Scientist: The target is a THAP4-like heme-binding beta-barrel domain-containing protein from the Telluria group.

Target sequence: MFSLDDFAQLQFLEGRWKGVAPYGKEFFEEYTRPEPAVFQSHRFPDSAFTGHTDGATISLKDGEVISQWGEYTWKASSIGADSAAFEPVNAPSQFVWRRVDDATLEARQHWTADGKAQEFTLQLTKLN

Starting antibody Fv, numbered sequentially along each chain: VH: EVQLVESGGGLVQPGGSLRLSCAASGFSSRFFYNTWVRQAPGKGLEWVSVIDTDGDTNYADSVKGRFTISRHNSKNTLFLQMNSLRAEDTAVYYCARWWIFGPDPVWGQGTTVTVSS VL: DIQMTQSPSSLSASVGDRVTITCRASQSINNYLNWYQQKPGKAPKLLIFATDKLATGAPSRFSGSGSGTDFTLTISSLQPEDFATYYCQQITSDGRMTFGQGTKLEIK

This is the structural model for those sequences.
């Protein structure tokens, strides 16, 4: 079970980020904390950060932390000051955030195919 | 589970028009890259068009200027407007979509377009 | 546009054989090279994602490798359900895609 203090550690996600999609296309993402028990992401087409297209909501309720993006849901299994792991409830892969340093965030995906572990990682760079 | 269902195929004369639809069950299309891919009888797969989550579009040179991809996010539906159809556009048309965070693209089962006089 | 050329265009093999299919790009590409299996009358099925990542639901006898212009799909021990047509696919940063012409794998 996660406390509000545990949940607040997700503050390592806050800020404006630039990522590169798997095909090489740049994308822009902002994490904010609109309420003490909610983190919200929004995706933007460019660095003006206007007119978002989608986003995920991460919320704490009854000691559980749930991330929801569209119809996909994850449940947090660990939350720390520089990383968080989310297990799929209705989603194709585990999703792990890792803050590598002050300017760098990794979004890692893990899944299993025929008993073999698979991994794919996206790197996001913080913008000022 | 997500399923994609194409519709709108049929027989049409050269120079005619068709509008293909791709409906996703259980889910909004705004969270996906959405594509059309076609396969002429006895031939391989050919990419036709893409619309990304930002609404940016791209087209194969063979259809550019004649085909328009679009989506209706609240209805979870992808469209392909096909104008000035030619015999070489005859194919099974598949829609497919891709989660930018997942390894699992989803494909429809296809709808057949036949362009013949 | 980037052209993708597969070799061979068709292949006969027996159950248990090791099979290799290659895909060559007309210019250097990133490692976003995918492999699909397609059976008659069916939609394509993803086997390999981003050169060497095994897709969910794909058997581990399938593997991929390569970089630059040359990419390979390998089936370590052919099974009866593997007789199909295989396609490679590349995607550029602007979302344009190209498939190889296909490799038909038939039972010997």
């Amino acid at each position: 079970m996660f406390s509000l203090d545990d949940f607040a550690q997700l503050q390592f996600l806050e800020g404006r980020w630039k990522g590169v999609a798997p095909y090489g296309k740049e994308f822009f993402e902002e994490y904010t904390r609109p309420e003490p028990a909610v983190f919200q992401s929004h995706r933007f087409p460019d660095s003006a950060f206007t007119g978002h297209t989608d986003g995920a909501t991460i919320s704490l309720k009854d000691g559980e932390v749930i991330s929801q993006w569209g119809e996909y849901t994850w449940k947090a299994s660990s939350i720390g000051a520089d990383s968080a792991a989310f297990e799929p409830v209705n989603a194709p892969s585990q999703f792990v955030w890792r803050r590598v340093d002050d300017a760098t965030l990794e979004a890692r995906q893990h899944w299993t195919a025929d008993g073999k572990a698979q991994e794919f990682t996206l790197q996001l760079t913080k913008l000022n | 589970e997500v399923q994609l269902v194409e519709s709108g195929g049929g027989l049409v004369q050269p120079g005619g028009s068709l509008r293909l639809s791709c409906a996703a069950s259980g889910f909004s299309s705004r969270f996906f890259y959405n594509t059309w891919v076609r396969q002429a009888p006895g031939k391989g797969l050919e990419w036709v068009s893409v619309i990304d989550t930002d609404g940016d579009t791209n087209y194969a040179d063979s259809v550019k200027g004649r085909f328009t991809i679009s989506r209706h996010n609240s209805k979870n539906t992808l469209f392909l407007q096909m104008n000035s159809l030619r015999a070489e556009d005859t194919a099974v048309y598949y829609c497919a979509r891709w989660w930018i965070f997942g390894p699992d693209p989803v494909w429809g089962q296809g709808t057949t377009v036949t362009v013949s006089s | 546009d980037i052209q993708m050329t597969q070799s061979p265009s068709s292949l006969s093999a027996s159950v248990g054989d090791r099979v290799t299919i290659t895909c060559r790009a007309s210019q250097s590409i990133n490692n976003y090279l995918n492999w699909y299996q397609q059976k008659p009358g069916k939609a394509p099925k993803l086997l390999i994602f981003a050169t060497d990542k095994l897709a969910t639901g794909a058997p581990s006898r399938f593997s991929g490798s390569g970089s630059g212009t040359d990419f390979t799909l390998t089936i370590s021990s052919l099974q009866p359900e593997d007789f199909a047509t295989y396609y490679c696919q590349q995607i550029t940063s602007d979302g344009r895609m190209t498939f190889g012409q296909g490799t038909k794998l038939e039972i010997k």

Colleague: All structures and effects here come from computational predictions of the interface, not from measurements.

Scientist: Does the first step, VH I100R + VL I91V, help or hurt?

Colleague: It is predicted to hurt. VH Ile100 only grazed the target. Arginine forms a salt bridge with target Asp54 and meets Trp69, but sits near Arg43, whose like charge may repel it. VL Val91 keeps isoleucine's contact with target Tyr23 and adds Gly24 and Lys25. The pose shifts, and either mutation could be responsible.

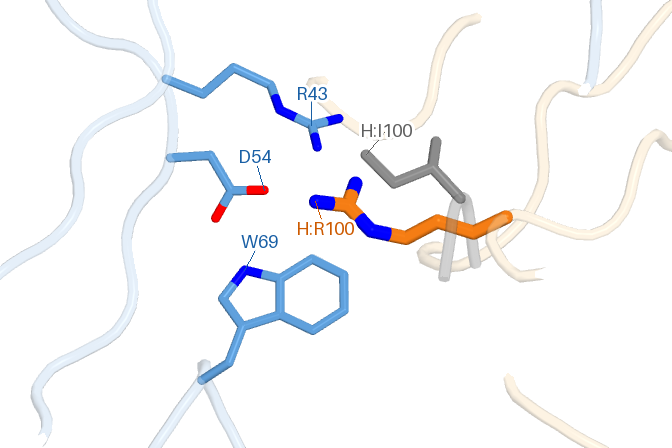
VH I100R near target Arg43, Asp54 and Trp69, with the old side chain gray, the new orange and target residues blue. Only one of the repeated predictions is pictured each time, with dashes for its possible hydrogen bonds; the text goes by what most predictions agree on, which may be fewer bonds.

Scientist: Relative to the start, would VH T53L + VL Y32L be expected to raise or lower binding?

Colleague: Lower it sharply, most likely. VH Leu53 rests against target Arg43, which threonine only brushed. But VL Tyr32 lay against target Pro22 and Tyr23, and leucine hardly reaches them. Losing that ring may matter, though the mutations aren't separated.

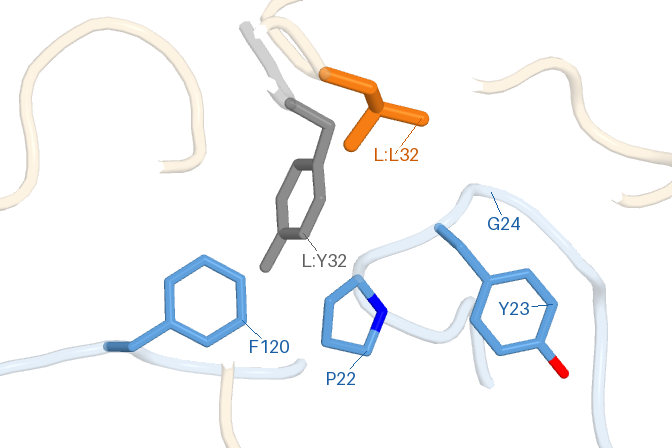
VL Y32L with target Pro22, Tyr23, Gly24 and Phe120.

Scientist: Would VH G26N + VL K53D help or hurt the interaction?

Colleague: Hurt badly, in the model. VL Lys53 lay against target Trp111 and hydrogen-bonded to the Glu119 backbone. Aspartate, shorter and oppositely charged, does neither, and the pose moves. VH Gly26 scarcely met the target and asparagine finds no lasting contact, so I suspect the lysine's loss.

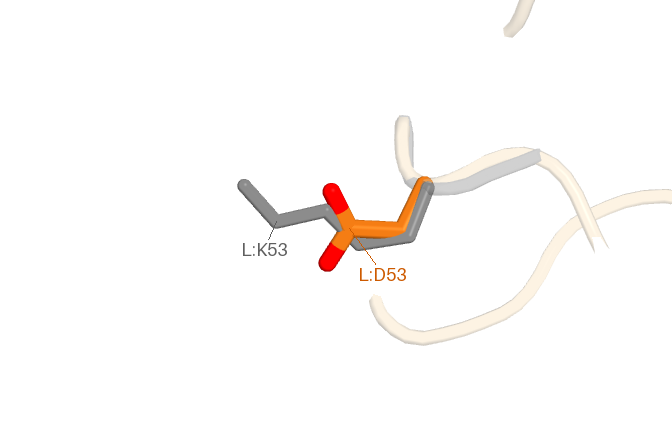
VL K53D, with the old binder laid onto the new pose and no target residue close enough to draw.

Scientist: How does VH W98E + VL Y32Q change binding?

Colleague: It severely erodes predicted binding, leaving no reliable pose from which to read new contacts. VL Tyr32's ring is gone again. VH Trp98 had no stable target contact, but might support CDR-H3 from within.

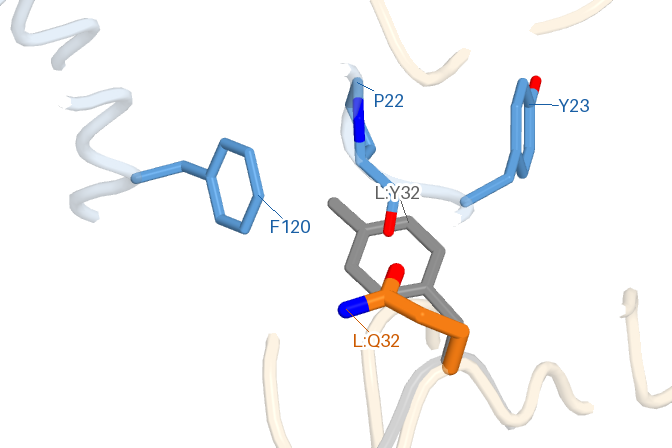
VL Y32Q laid onto the earlier design's pose, with target Pro22, Tyr23 and Phe120.

Scientist: Does VL Y32N alone help or hurt?

Colleague: The prediction is that it hurts. Asparagine touches target Tyr23 and hydrogen-bonds to its backbone, but gives up Pro22, while VL Ser93 loses its backbone bond to Tyr23. This isolates the position and suggests that a broad ring suits this target loop better than a small polar group.

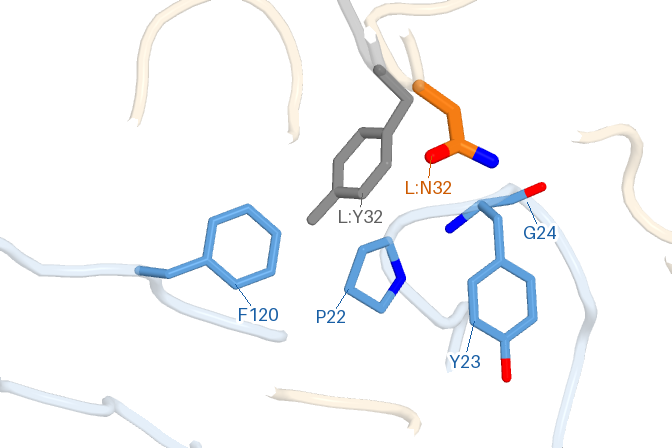
VL Y32N with target Pro22, Tyr23, Gly24 and Phe120.

Scientist: Would you expect VH T53I to raise or lower binding?

Colleague: Raise it, most likely, making this the current lead. Threonine made only glancing contacts, whereas isoleucine settles against target Asp54. It keeps threonine's branching and adds nonpolar bulk, which may fill the space better. VH Arg30 gains target Trp69 and VH Ile100 gains Ala21, although VH Phe31 loses its contacts.

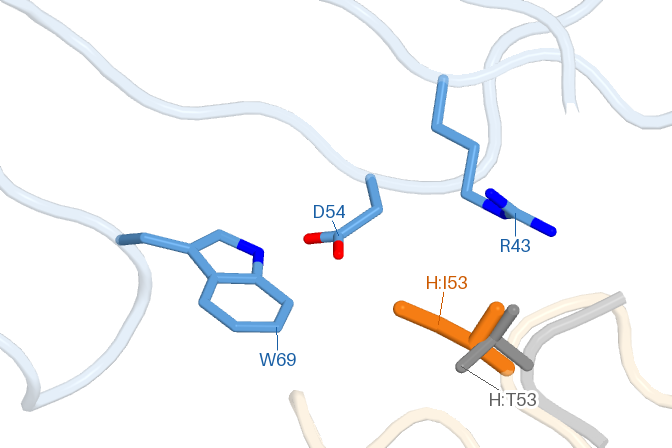
VH T53I with target Arg43, Asp54 and Trp69.

Scientist: On that lead, would VL L54F help or hurt?

Colleague: Hurt considerably, by prediction. Leucine's backbone hydrogen-bonded to target Trp111 and Gln118, with packing against Ala113 and Gln118. Phenylalanine retains only Gln118, and neighboring VL Lys53 also loses Trp111. The ring may be too bulky for CDR-L2 to sit closely.

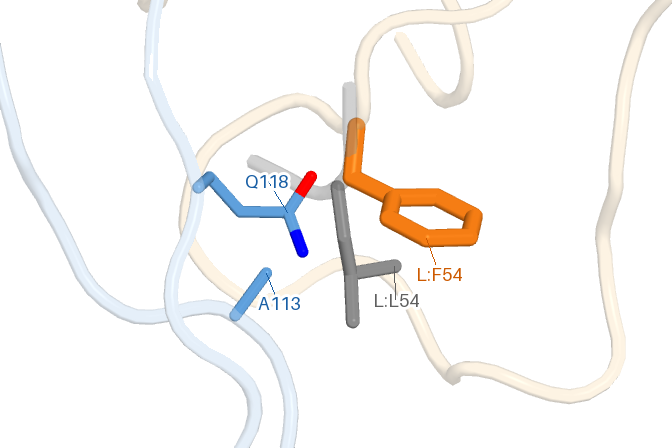
VL L54F with target Ala113 and Gln118.

Scientist: What do VH F31H + VH D104E do to binding?

Colleague: They boost it in the model, and both join the current lead. VH Phe31 had no lasting contact left. Histidine hydrogen-bonds to target Asp54 and leans on Trp69, so a polar ring seems suited to this mixed surface. The longer VH Glu104 reaches target Pro92, which aspartate only skimmed. Neither can take sole credit.

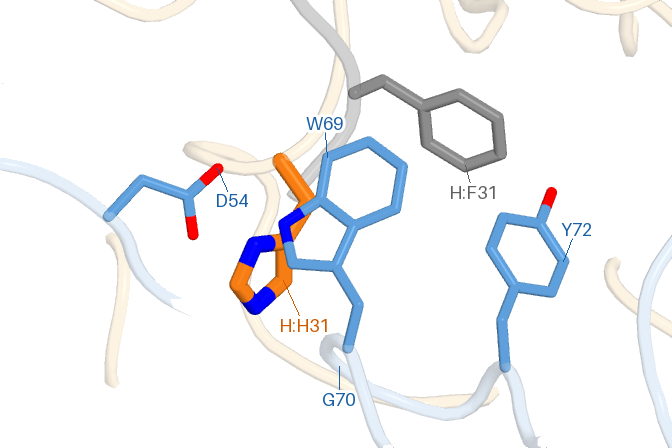
VH F31H with target Asp54, Trp69, Gly70 and Tyr72.

Scientist: Do VH D54I + VL A55V help or hurt?

Colleague: They are predicted to hurt badly, and no dependable pose emerges. VH Asp54 formed salt bridges with target Lys25 and Arg43, which isoleucine cannot do. That is a plausible cause, but VL Ala55 sat just beside target Trp111 and Ala113, where valine might also interfere.

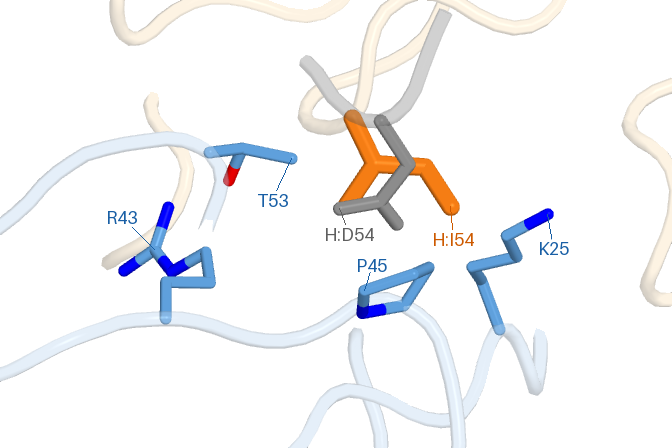
VH D54I with target Lys25, Arg43, Pro45 and Thr53.

Scientist: Against the current lead, should VH I100Y + VL R96K raise or lower binding?

Colleague: Raise it, most likely, and both carry forward. VH Ile100 touched just target Tyr23. Tyrosine spreads over Ala21, Pro22, Tyr23 and Leu122 and hydrogen-bonds to Arg43, without the like charge arginine brought. VH Phe101 also gains target Ala107 and Phe120. Neither residue at VL 96 holds a contact, so tyrosine is the likelier contributor, though it isn't tested alone.

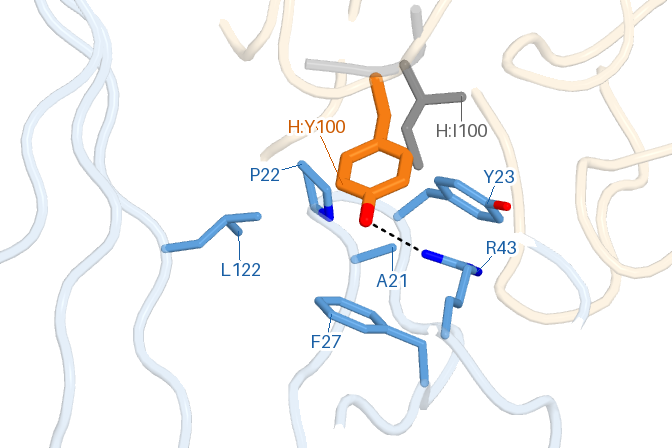
VH I100Y with target Ala21, Pro22, Tyr23, Phe27, Arg43 and Leu122.

Scientist: Would VH G102E help or hurt the interaction?

Colleague: Neither, really, in the prediction, so the lead keeps glycine. Glycine only brushed target Gln109, while glutamate hydrogen-bonds to Tyr72 and lies against it and Pro92. The added contacts don't explain the flat result.

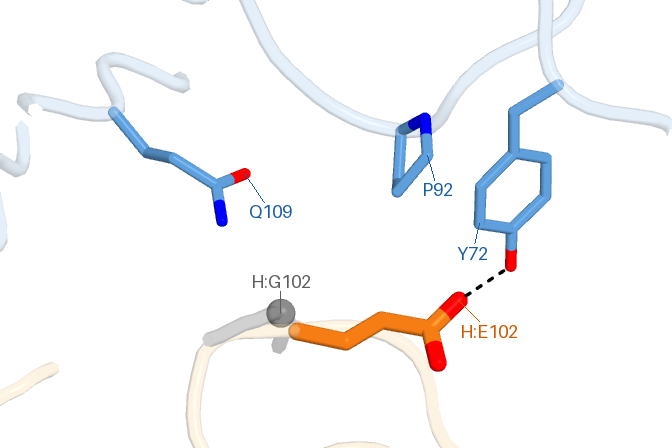
VH G102E with target Tyr72, Pro92 and Gln109.

Scientist: How about VH G102H + VL S93W?

Colleague: They erode predicted binding sharply. VH His102 reaches target Pro92, and VL Trp93 keeps serine's backbone bond to Tyr23 and contact with Gly24. Elsewhere, VH His31, Phe32 and Phe101 lose packing on target Asp54, Tyr72 and Ala107, respectively. The added bulk may unsettle the fit, but the contacts don't show which ring is to blame.

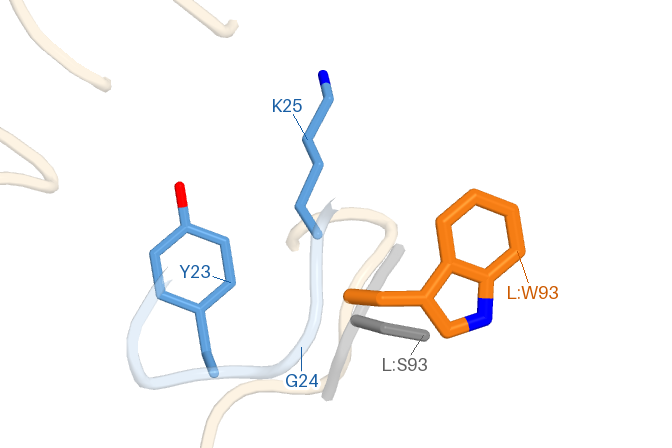
VL S93W with target Tyr23, Gly24 and Lys25.

Scientist: Do VH F27W + VL L54I help or hurt?

Colleague: Neither, as modelled, and the lead stands. VH Trp27 meets target Glu71 just as phenylalanine did. VL Ile54 preserves leucine's backbone bonds and packing, consistent with a site that accepts a similarly sized aliphatic residue more readily than a ring.

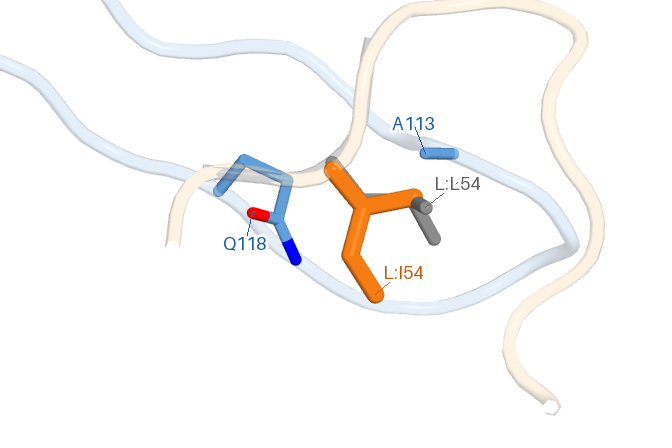
VL L54I with target Ala113 and Gln118.

Scientist: Would VH F101Y + VL F49Y be expected to raise or lower binding?

Colleague: Lower it greatly, most likely. VH Phe101 nestled among target Phe95, Ala107, Gln109, Phe120 and Leu122, with a backbone bond to Gln109. Tyrosine keeps only the packing on Gln109 and Leu122. VL Tyr49 loses phenylalanine's contact with target Trp111, and the pose shifts. Either added hydroxyl could be awkward in such nonpolar surroundings.

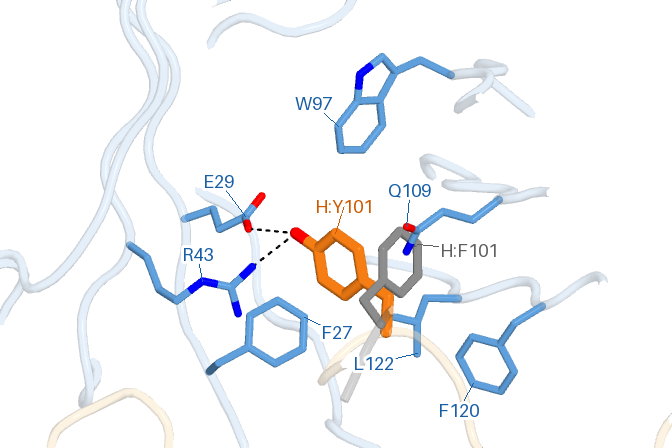
VH F101Y with target Phe27, Glu29, Arg43, Trp97, Gln109, Phe120 and Leu122.

Scientist: Would VH D54S + VH F101L help or hurt?

Colleague: Hurt a great deal, the model suggests. VH Ser54 hydrogen-bonds to the target Pro45 backbone but forfeits the salt bridges to Lys25 and Arg43. VH Leu101 keeps the backbone bond to target Gln109, yet packs only against Phe95, probably underfilling the pocket. Both losses may contribute.

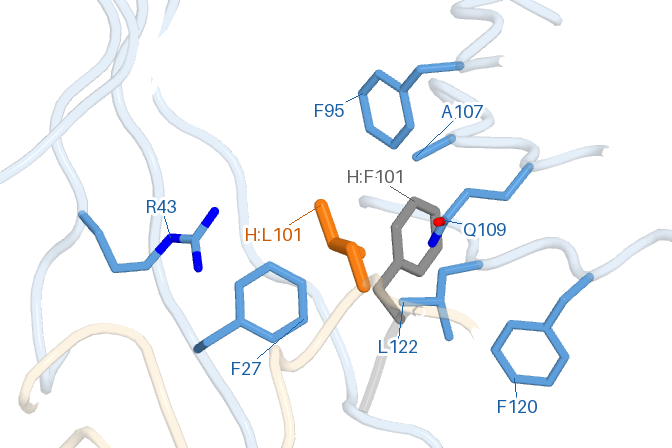
VH F101L with target Phe27, Arg43, Phe95, Ala107, Gln109, Phe120 and Leu122.

Scientist: Which design comes out best overall?

Colleague: The one carrying VH F31H + T53I + I100Y + D104E and VL R96K. It is predicted to bind far better than the start, with a confidently modelled interface.

Final sequence: VH: EVQLVESGGGLVQPGGSLRLSCAASGFSSRHFYNTWVRQAPGKGLEWVSVIDIDGDTNYADSVKGRFTISRHNSKNTLFLQMNSLRAEDTAVYYCARWWYFGPEPVWGQGTTVTVSS VL: DIQMTQSPSSLSASVGDRVTITCRASQSINNYLNWYQQKPGKAPKLLIFATDKLATGAPSRFSGSGSGTDFTLTISSLQPEDFATYYCQQITSDGKMTFGQGTKLEIK

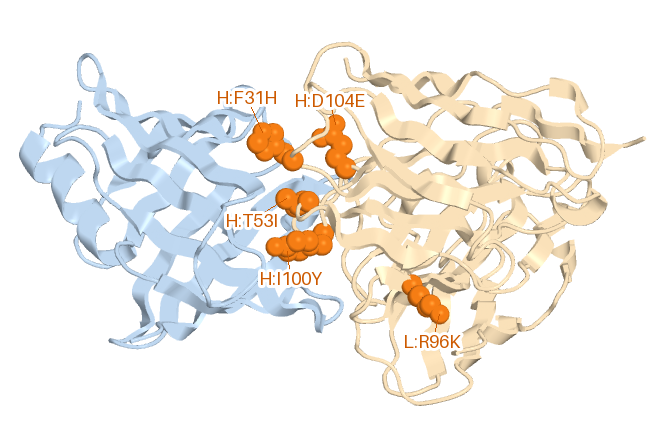
The whole final complex, with the target pale blue, the binder pale orange and side chains that differ from the start as orange spheres.

Scientist: What does this target want from a binder?

Colleague: The predictions favor aromatic rings on its nonpolar patches: VH Phe101 in the pocket around target Phe95 and Phe120, VH Trp99 against Trp69 and Tyr72, and VH Tyr100 and VL Tyr32 at Pro22 and Tyr23. They favor acidic VH Asp52, Asp54 and Asp56 facing target Lys25, with VH Asp54 also reaching Arg43. Beside target Asp54, they prefer branched VH Ile53 and polar VH His31. Around target Trp111, they favor VL Phe49, long, basic VL Lys53, and leucine or isoleucine at VL 54.

They argue most directly against a ring at VL 54 or losing the ring at VL 32. Paired mutations also caution against positive charge near target Arg43, aspartate at VL 53, removing VH Asp54's charge, and shrinking VH Phe101 or giving it a hydroxyl.